Designing a nanobody against phosphoribosylpyrophosphate synthetase

The target is phosphoribosylpyrophosphate synthetase from Bacteroidota, possibly a single domain of it: MEYPETTLSETLNLLRKEGYLYDFNLRENLLHCSHNGEAFGPEDLVIDRVFRFEGDSNPDDAAVLYAISSPKVGLKGVLVDGFGISSNEDQHTWLAQVQKA

The starting nanobody, numbered sequentially along its chain, is: QVQLVETGGGSVQAGDSLTLSCAASERTFSIFIMGWYRQVPGKEREPVAALIPATGVTNYADSVEGRFTISRDNAKNTMYLRMSSLKPEDTAVYYCAALMLNDTGKLKRYWGQGTQVTVSS

Folding the sequences together gives this model.
């Protein structure tokens, strides 16, 4: 778990330089790539890094950025979680199925 | 102090469209996530749609996917929720919200005052 002191944009810029070029969203129990329409199950993915942005006074205001790769396809991208929107109630449970590097 | 102001609510019939607007009192580069919640009396606020400004990624609650579209006008510091094919179950007070990073690297969620949407059958 990493706790950046920089903005989301700066964190994304660093990850882009490391090859995390795609943007993901989680819906319908699949991780969707917004750029090409591909969708991945948890067995196809690896969580490489996790960045947590803490809430100031309300722990429910926290957000997490995940750096995720698909070894079979060679894709790397980011997932941002923190607004409570999901086709599943428990994004953390879904992400727990994903192998960590 | 950030202020969010919703406009565009009203009463419509099932099948109609409405567009809600949310204007922010000041522009900030620290917006982490922004979007819309709604609340039916006696229930908790529920998220409806979200947009991540840094990536442009949008997410929608299952109940509105395919019918609602969130967007942002960067030049006017304004966010929109286009609601089509409205149903009576969409009746609620709609709140815009923004999750912003403060000077100490912590997040705070700011809320608008809400706008009523009423959909009659």
């Amino acid at each position: 778990m990493e706790y950046p002191e920089t903005t989301l944009s700066e964190t994304l810029n660093l990850l882009r330089k490391e090859g995390y070029l795609y943007d993901f969203n989680l819906r319908e129990n699949l991780l969707h790539c917004s750029h090409n329409g591909e969708a991945f199950g948890p067995e196809d993915l690896v969580i490489d890094r996790v960045f947590r942005f803490e809430g100031d006074s309300n722990p429910d205001d926290a957000a997490v950025l995940y750096a995720i790769s698909s070894p079979k396809v060679g894709l790397k991208g980011v997932l941002v979680d923190g607004f409570g929107i999901s086709s599943n109630e428990d994004q953390h449970t879904w992400l727990a199925q994903v192998q960590k590097a | 102090q950030v202020q969010l102001v919703e406009t565009g609510g009203g009463s419509v019939q099932a099948g109609d469209s409405l567009t809600l607007s949310c204007a922010a009192s000041e522009r900030t580069f620290s917006i982490f996530i922004m979007g819309w919640y709604r609340q039916v009396p006696g229930k908790e606020r529920e998220p409806v749609a979200a947009l991540i400004p840094a990536t442009g990624v949008t997410n929608y609650a299952d109940s509105v996917e395919g019918r609602f579209t969130i967007s942002r006008d960067n030049a006017k510091n304004t966010m929109y929720l286009r609601m089509s094919s409205l149903k009576p179950e969409d009746t609620a007070v709609y709140y815009c919200a923004a999750l912003m990073l403060n000077d100490t690297g912590k997040l705070k969620r700011y809320w608008g005052q809400g706008t009523q949407v009423t959909v009659s059958s």

All structures and outcomes below are computed predictions, and none has been checked by experiment.

Problem. Binder N59, in CDR2, rests against target I85. What is the net effect of N59W on binding, relative to the template (the best design so far, here the starting one)?

Solution. No net effect is predicted, so the template stays. The tryptophan lies on target F83 instead, while binder P47 loses target G84. One contact seems simply to replace another.

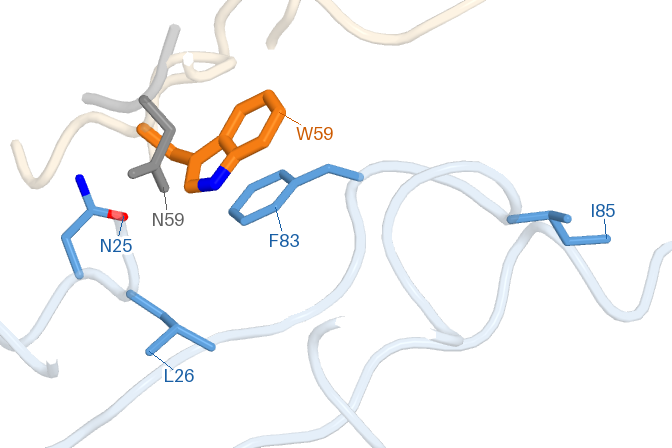
N59W is shown near target N25, F83 and I85, with the old side chain gray, the new one orange and target residues blue. Dashes in these pictures mark polar contacts in a single prediction; only those that persist from model to model count as bonds in the text.

Problem. Binder L107, in CDR3, nestles against target F53, D61, A62 and A63, and its backbone hydrogen-bonds to those of target E54 and D56. Does L107F retain, exceed or fall short of the template's binding?

Solution. It is predicted to fall far short, and is dropped. No reliable complex emerges. Both residues are hydrophobic, so the larger, rigid ring probably fits poorly where the branched leucine sits.

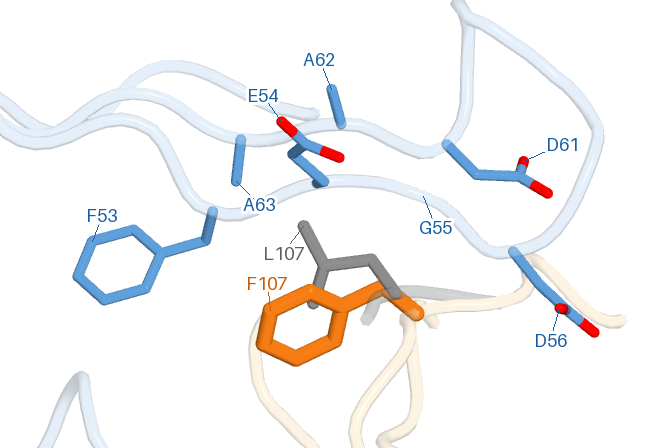
L107F is shown with target F53 to D56 and D61 to A63.

Problem. Binder L101, in CDR3, touches target F53. Does L101E leave the target bound more firmly than the template does?

Solution. Yes, more firmly by prediction, and this design becomes the template. The glutamate lies along target T7 and L8, hydrogen-bonding to the backbone of L8 and S9 and to the S9 side chain. Backbone amides at the start of a helix suit a carboxylate, which plausibly outweighs the lost contacts, including those with target F53.

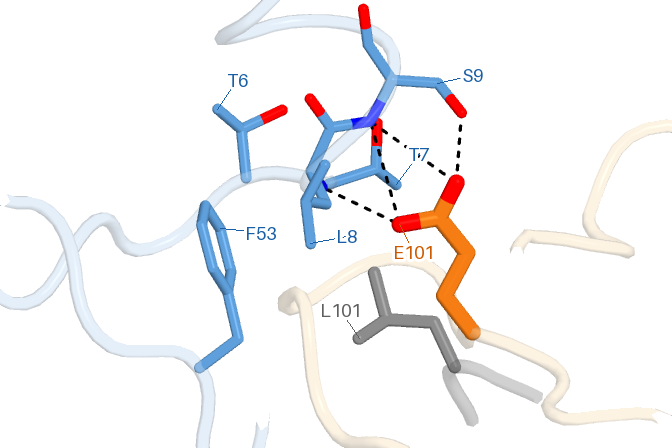
L101E is shown with target T6 to S9 and F53.

Problem. In CDR3, binder L99 touches target D61, binder K106 lies along target E54 and D56, and binder L107 sits beside target F53. Is the L99D, K106R, L107A design a stronger or weaker binder than the template?

Solution. Much weaker in the model, with no dependable binding arrangement, so it is discarded. Alanine may leave a cavity, and the aspartate may repel target D61, but the mutations cannot be judged separately.

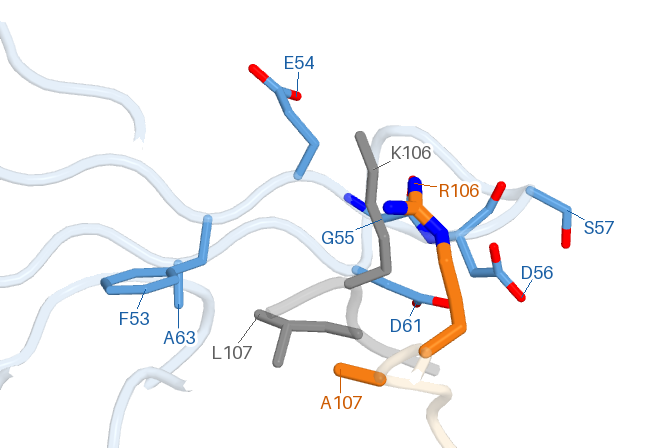
L107A and K106R are laid onto the earlier design's pose, near target F53, E54, D56 and D61.

Problem. Binder D103, in CDR3, grazes target E5 to T7, while binder L107 contacts target F53 and D61 to A63. Would D103L with L107H bind more weakly than the template, or more strongly?

Solution. Far more weakly, the model suggests, and the template stands. L103 finds no lasting partner. H107 keeps the backbone pairing, and both touches target F53 and bonds to its backbone, but loses D61 to A63. Backbone pairing alone therefore seems insufficient, though D103L may contribute to the loss.

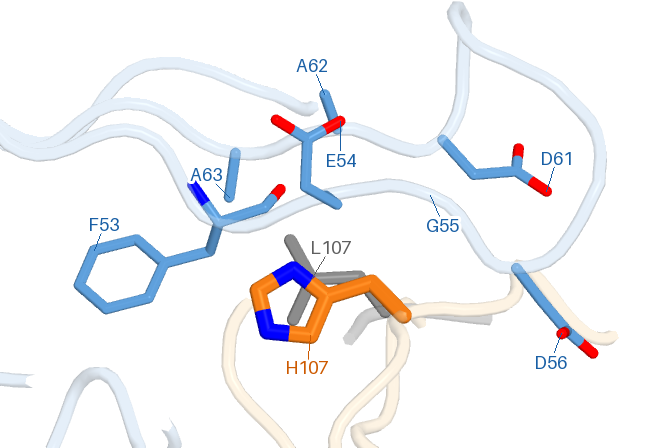
L107H is shown with target F53 to D56 and D61 to A63.

Problem. Binder V57, in CDR2, leans on target D23 and N25, and binder L107 occupies its site by target F53. Does V57T with L107N make the nanobody a weaker binder?

Solution. Yes, far weaker by prediction, and neither is kept. The model cannot place the binder with confidence. A polar amide in leucine's largely nonpolar site is the likelier cause, though it is not isolated.

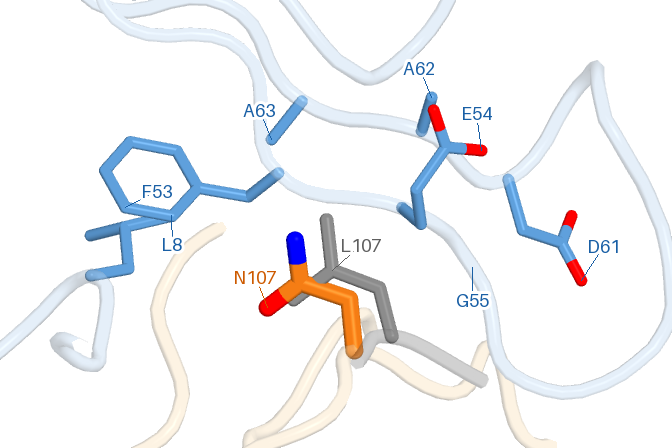
L107N is shown near target L8, F53, E54 and D61 to A63.

Problem. Binder E101 hydrogen-bonds to target L8 and S9. Binder R109, in CDR3, holds target D61 through a salt bridge and a backbone hydrogen bond. What is the net effect of E101D with R109Y?

Solution. A large predicted loss, so the template stays. No trustworthy complex is found. Tyrosine cannot form the salt bridge, and the shorter aspartate may not reach the helix. Either could be responsible.

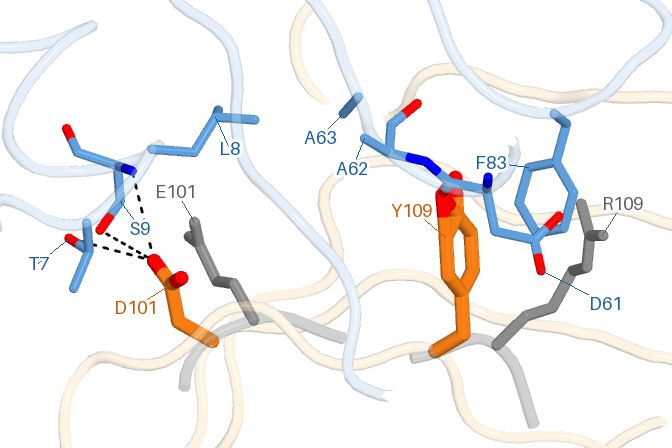
R109Y and E101D are shown near target T7 to S9, D61 and F83.

Problem. Binder F32, in CDR1, touches target L8 and V80, binder A50, in CDR2, brushes target I85, and binder R109 pairs with target D61. Does F32Y with A50D and R109G retain, exceed or fall short of the template's binding?

Solution. It falls short in the prediction and is set aside. Y32 swaps target V80 for A63, and D50 touches target I85 and bonds to its backbone. G109 keeps the backbone bond to target D61 but loses the salt bridge, one plausible cost among these changes.

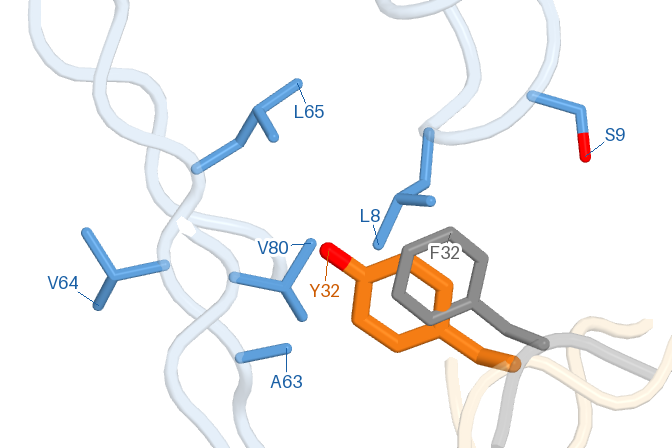
F32Y is shown near target L8, S9, A63 and V80.

Problem. Binder N102, in CDR3, only skims target T7 and D56. Does N102L leave the target bound more firmly than the template does?

Solution. No, about as firmly by prediction, so the template is unchanged. The leucine rests on target D56, and neighboring contacts reshuffle. A hydrophobic side chain probably gains little against an acidic loop residue.

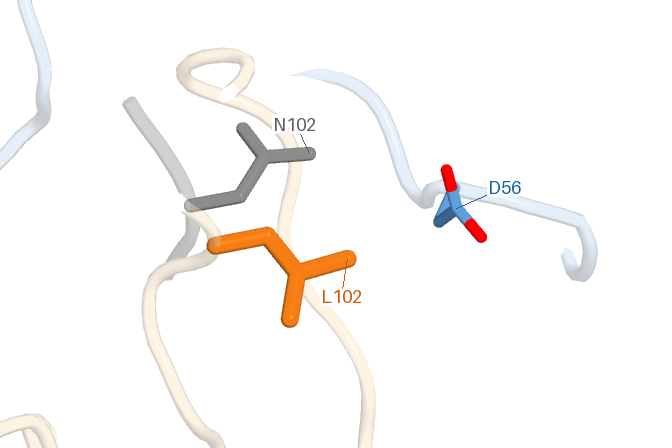
N102L is shown with target D56.

Problem. Binder F32 touches target L8 and V80, binder T55, in CDR2, touches target D23, and binder K106 lines target E54 and D56. Is the F32I, T55I, K106L design stronger or weaker than the template?

Solution. Neither: it is modelled about on par, and is not adopted. I32 meets target L8 and S9, I55 moves to target L12 and R16, and L106 keeps the lysine's partners. Neither the ring at 32 nor the charge at 106 looks essential, although gains and losses could be cancelling.

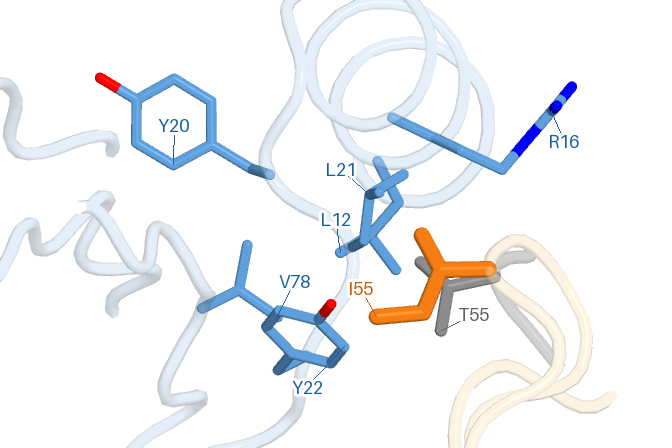
T55I is shown near target L12, R16 and V78, with the old binder laid onto the new pose.

Problem. In CDR1, binder F32 contacts target L8 and V80, and binder I33 contacts target F83. Binder A54, in CDR2, just reaches target L12 and R16. Would F32Y with I33L and A54M bind more weakly than the template, or more strongly?

Solution. More weakly, by prediction, and it is dropped. Y32 keeps the same partners, L33 adds target G82, and M54 lies on target S9 and L12. These contacts do not explain the loss. F32Y has appeared in another weaker design, but never alone.

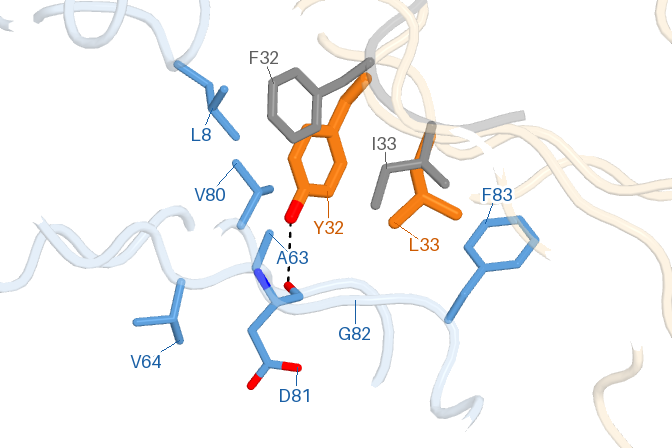
F32Y and I33L are shown near target L8, V80, G82 and F83.

Problem. Binder L99 touches target D61, binder D103 grazes target E5 to T7, and binder L107 sits against target F53 and D61 to A63. Does L99M with D103F and L107N weaken binding?

Solution. Yes, the predicted weakening is large, and the template stays. No convincing complex forms in the model. L107N has now accompanied this result with different partner mutations, which strengthens suspicion of it without proving the case.

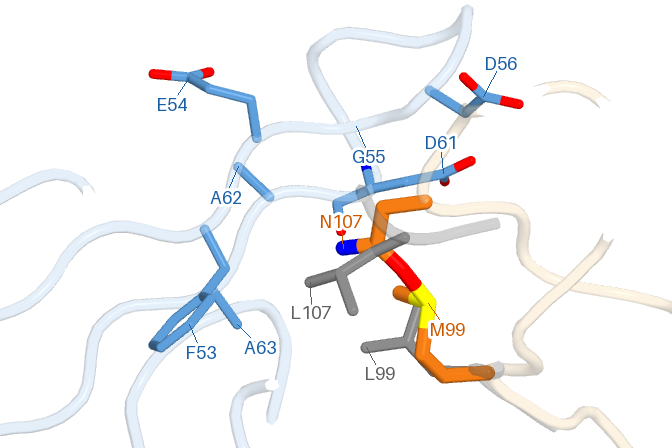
L107N and L99M are laid onto the earlier design's pose, near target F53 to D56 and D61 to A63.

Problem. Binder F32 touches target L8 and V80, binder I52, in CDR2, touches target V80, and binder V57 touches target D23 and N25. What is the net effect of F32E with I52T and V57N?

Solution. A net gain is predicted, and all three enter the template. E32 stays against target L8 and hydrogen-bonds to the backbone and side chain of target S9, while binder E101 gives up its bonds there. N57 keeps target D23 and hydrogen-bonds to target N25 and S34. T52 makes only slight contact. Matching polar groups to polar surface may explain the gain, but no single mutation can be credited.

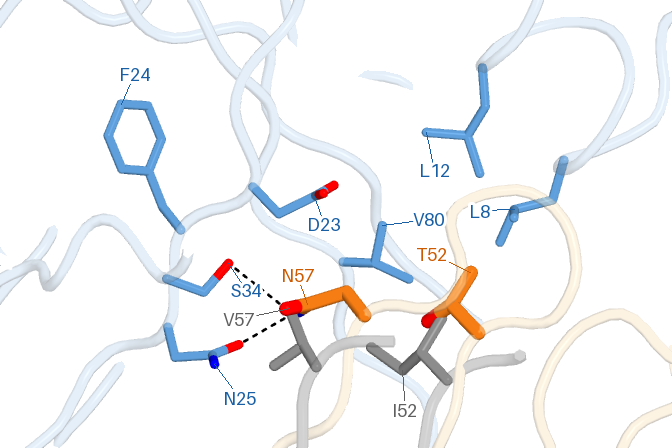
V57N and I52T are shown near target D23, N25, S34 and V80.

Problem. Binder E32 bonds to target S9, binder M34, in CDR1, brushes target F83, and binder N102 now hydrogen-bonds to target D56. Does E32N with M34I and N102L retain, exceed or fall short of the template's binding?

Solution. It is predicted to fall short, and is not kept. The shorter N32 holds the target S9 side chain but loses its backbone, although binder E101 bonds there again. I34 remains marginal, and L102 touches target D56 without a hydrogen bond. The lost bonds at 32 and 102 are possible causes.

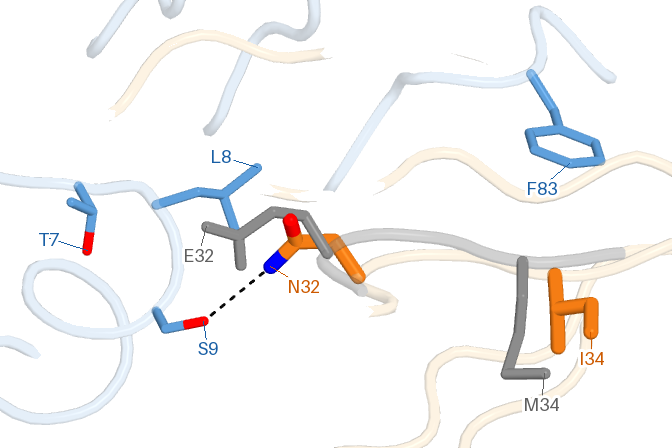
E32N and M34I are shown with target T7 to S9 and F83.

Problem. Binder M100, in CDR3, has no consistent target partner, and binder E101 now only rests on target T7. Does M100A with E101T leave the target bound more firmly than the template does?

Solution. Yes, more firmly in the model, and this design becomes the template. A100 also has no partner, T101 still touches target T7, and binder I33 gains target G82. The contacts explain little. Perhaps, with binder E32 holding the helix start, another carboxylate near this acidic target is no longer useful.

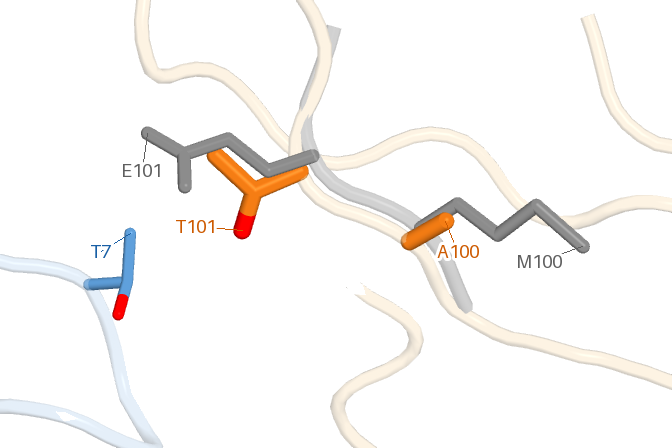
E101T and M100A are shown with target T7.

Problem. Binder A54 touches target S9 and L12, binder N57 bonds to target N25 and S34, and binder L107 fills its site by target F53. Is the A54L, N57Q, L107F design stronger or weaker than the template?

Solution. Far weaker by prediction, so it is discarded. L54 adds a backbone bond to target R16, and Q57 shifts to target F24, V78 and V80. F107 keeps only target F53 and loses the backbone pairing. L107F was very damaging alone, so it is probably the main cause.

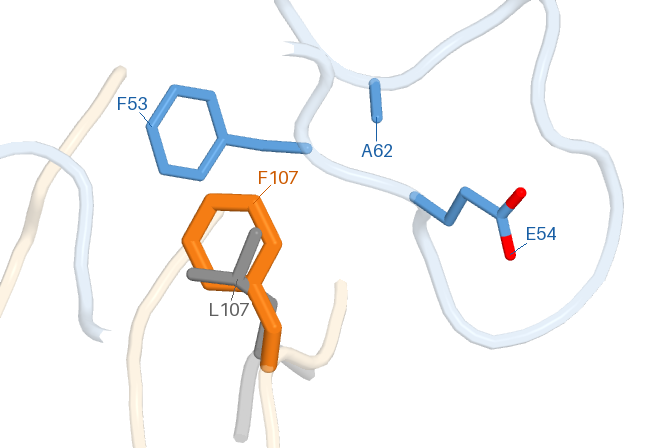
L107F is shown with target F53, E54 and A62, with the old binder laid onto the new pose.

Problem. Binder S30, in CDR1, skims target S9, while binder L107 contacts target F53 and D61 to A63. Would S30N with L107Y bind more weakly than the template, or more strongly?

Solution. More weakly, the model indicates, and the template stands. N30 makes no stable contact. Y107 keeps target F53 and the backbone pairing and bonds to the target L8 backbone, but leaves D61 to A63. Again a ring seems to fit less well than leucine, though S30N may contribute.

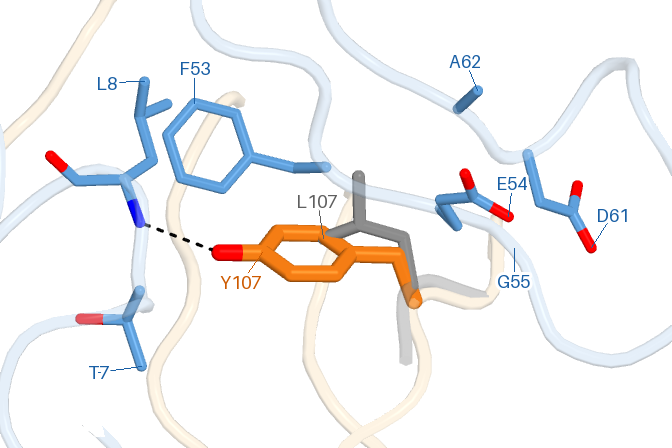
L107Y is shown near target L8, F53, E54, D61 and A62.

Problem. Binder I31, in CDR1, makes glancing contact with target S9. Does I31D make the nanobody a weaker binder?

Solution. Yes, weaker by prediction, and it is dropped. The aspartate is just as peripheral, so contacts do not account for the loss. Extra negative charge beside binder E32, or an altered loop shape, might.

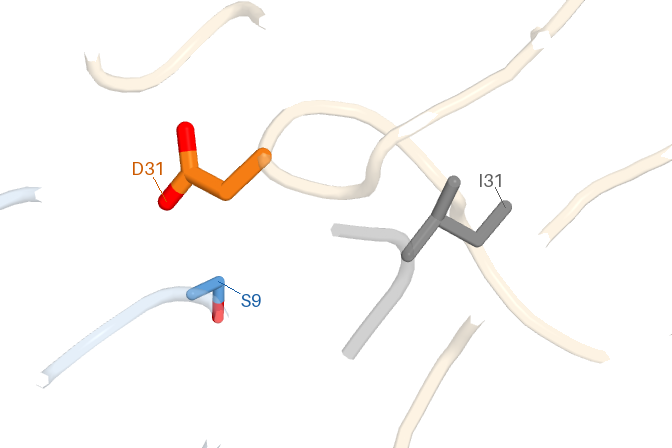
I31D is shown with target S9, with the old binder laid onto the new pose.

Problem. Binder E32 bonds to target S9, binder M34 brushes target F83, and binder N59 touches target N25 and I85. What is the net effect of E32Q with M34K and N59Q?

Solution. No net effect is predicted, so the template stays. Q32 keeps the bonds to target S9 and adds the target L8 backbone, K34 remains marginal, and Q59 keeps target I85 and bonds to the target V80 backbone. Reach and hydrogen bonding may matter more than charge at 32.

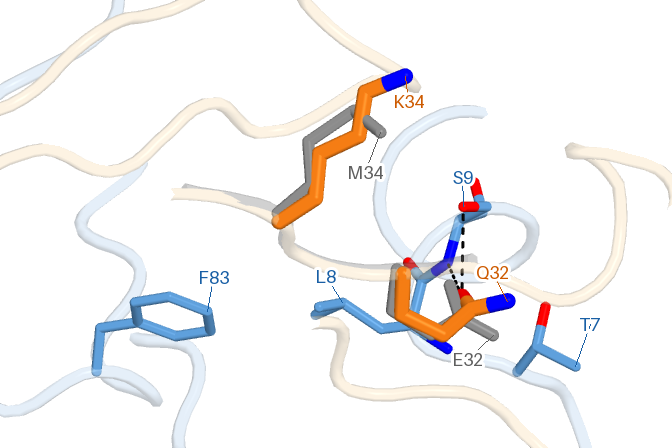
E32Q and M34K are shown with target T7 to S9 and F83.

The best design overall carries F32E, I52T, V57N, M100A and L101T (by way of glutamate). It has a confidently modelled interface and is predicted to bind far better than the starting nanobody: QVQLVETGGGSVQAGDSLTLSCAASERTFSIEIMGWYRQVPGKEREPVAALTPATGNTNYADSVEGRFTISRDNAKNTMYLRMSSLKPEDTAVYYCAALATNDTGKLKRYWGQGTQVTVSS

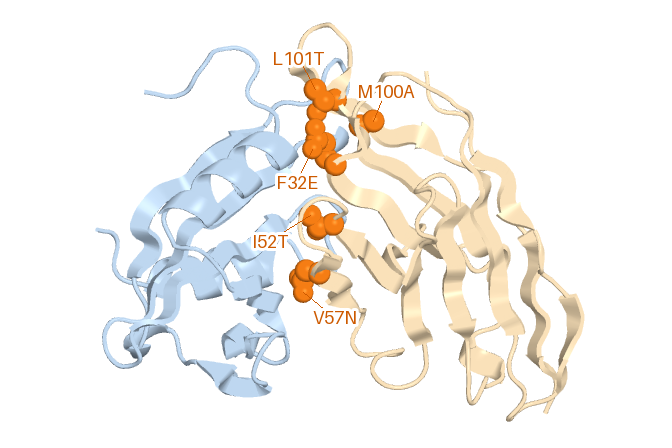
The final complex is shown with the target pale blue, the binder pale orange and side chains that differ from the start as orange spheres.

Above all, the predictions favor leucine at binder 107, fitted against target F53 and D61 to A63, with its backbone paired to target E54 and D56. Every design with a smaller, polar or aromatic residue there is predicted to be weaker, though only phenylalanine was tried alone. They also favor keeping binder R109 for its salt bridge to target D61. Binder I33, Y37, P47, A50 and A97 surround target F83 with largely nonpolar side chains, although that patch is little tested.

At the polar edges, the predictions favor glutamate or glutamine at binder 32 for the helix start at target L8 and S9, and asparagine at binder 57 for target N25 and S34. With E32 in place, they favor the small pair A100 and T101. These preferences come from combined mutations and are less certain. They argue against aspartate at binder 31, and show no benefit from merely adding hydrophobic bulk at binder 59 or 102.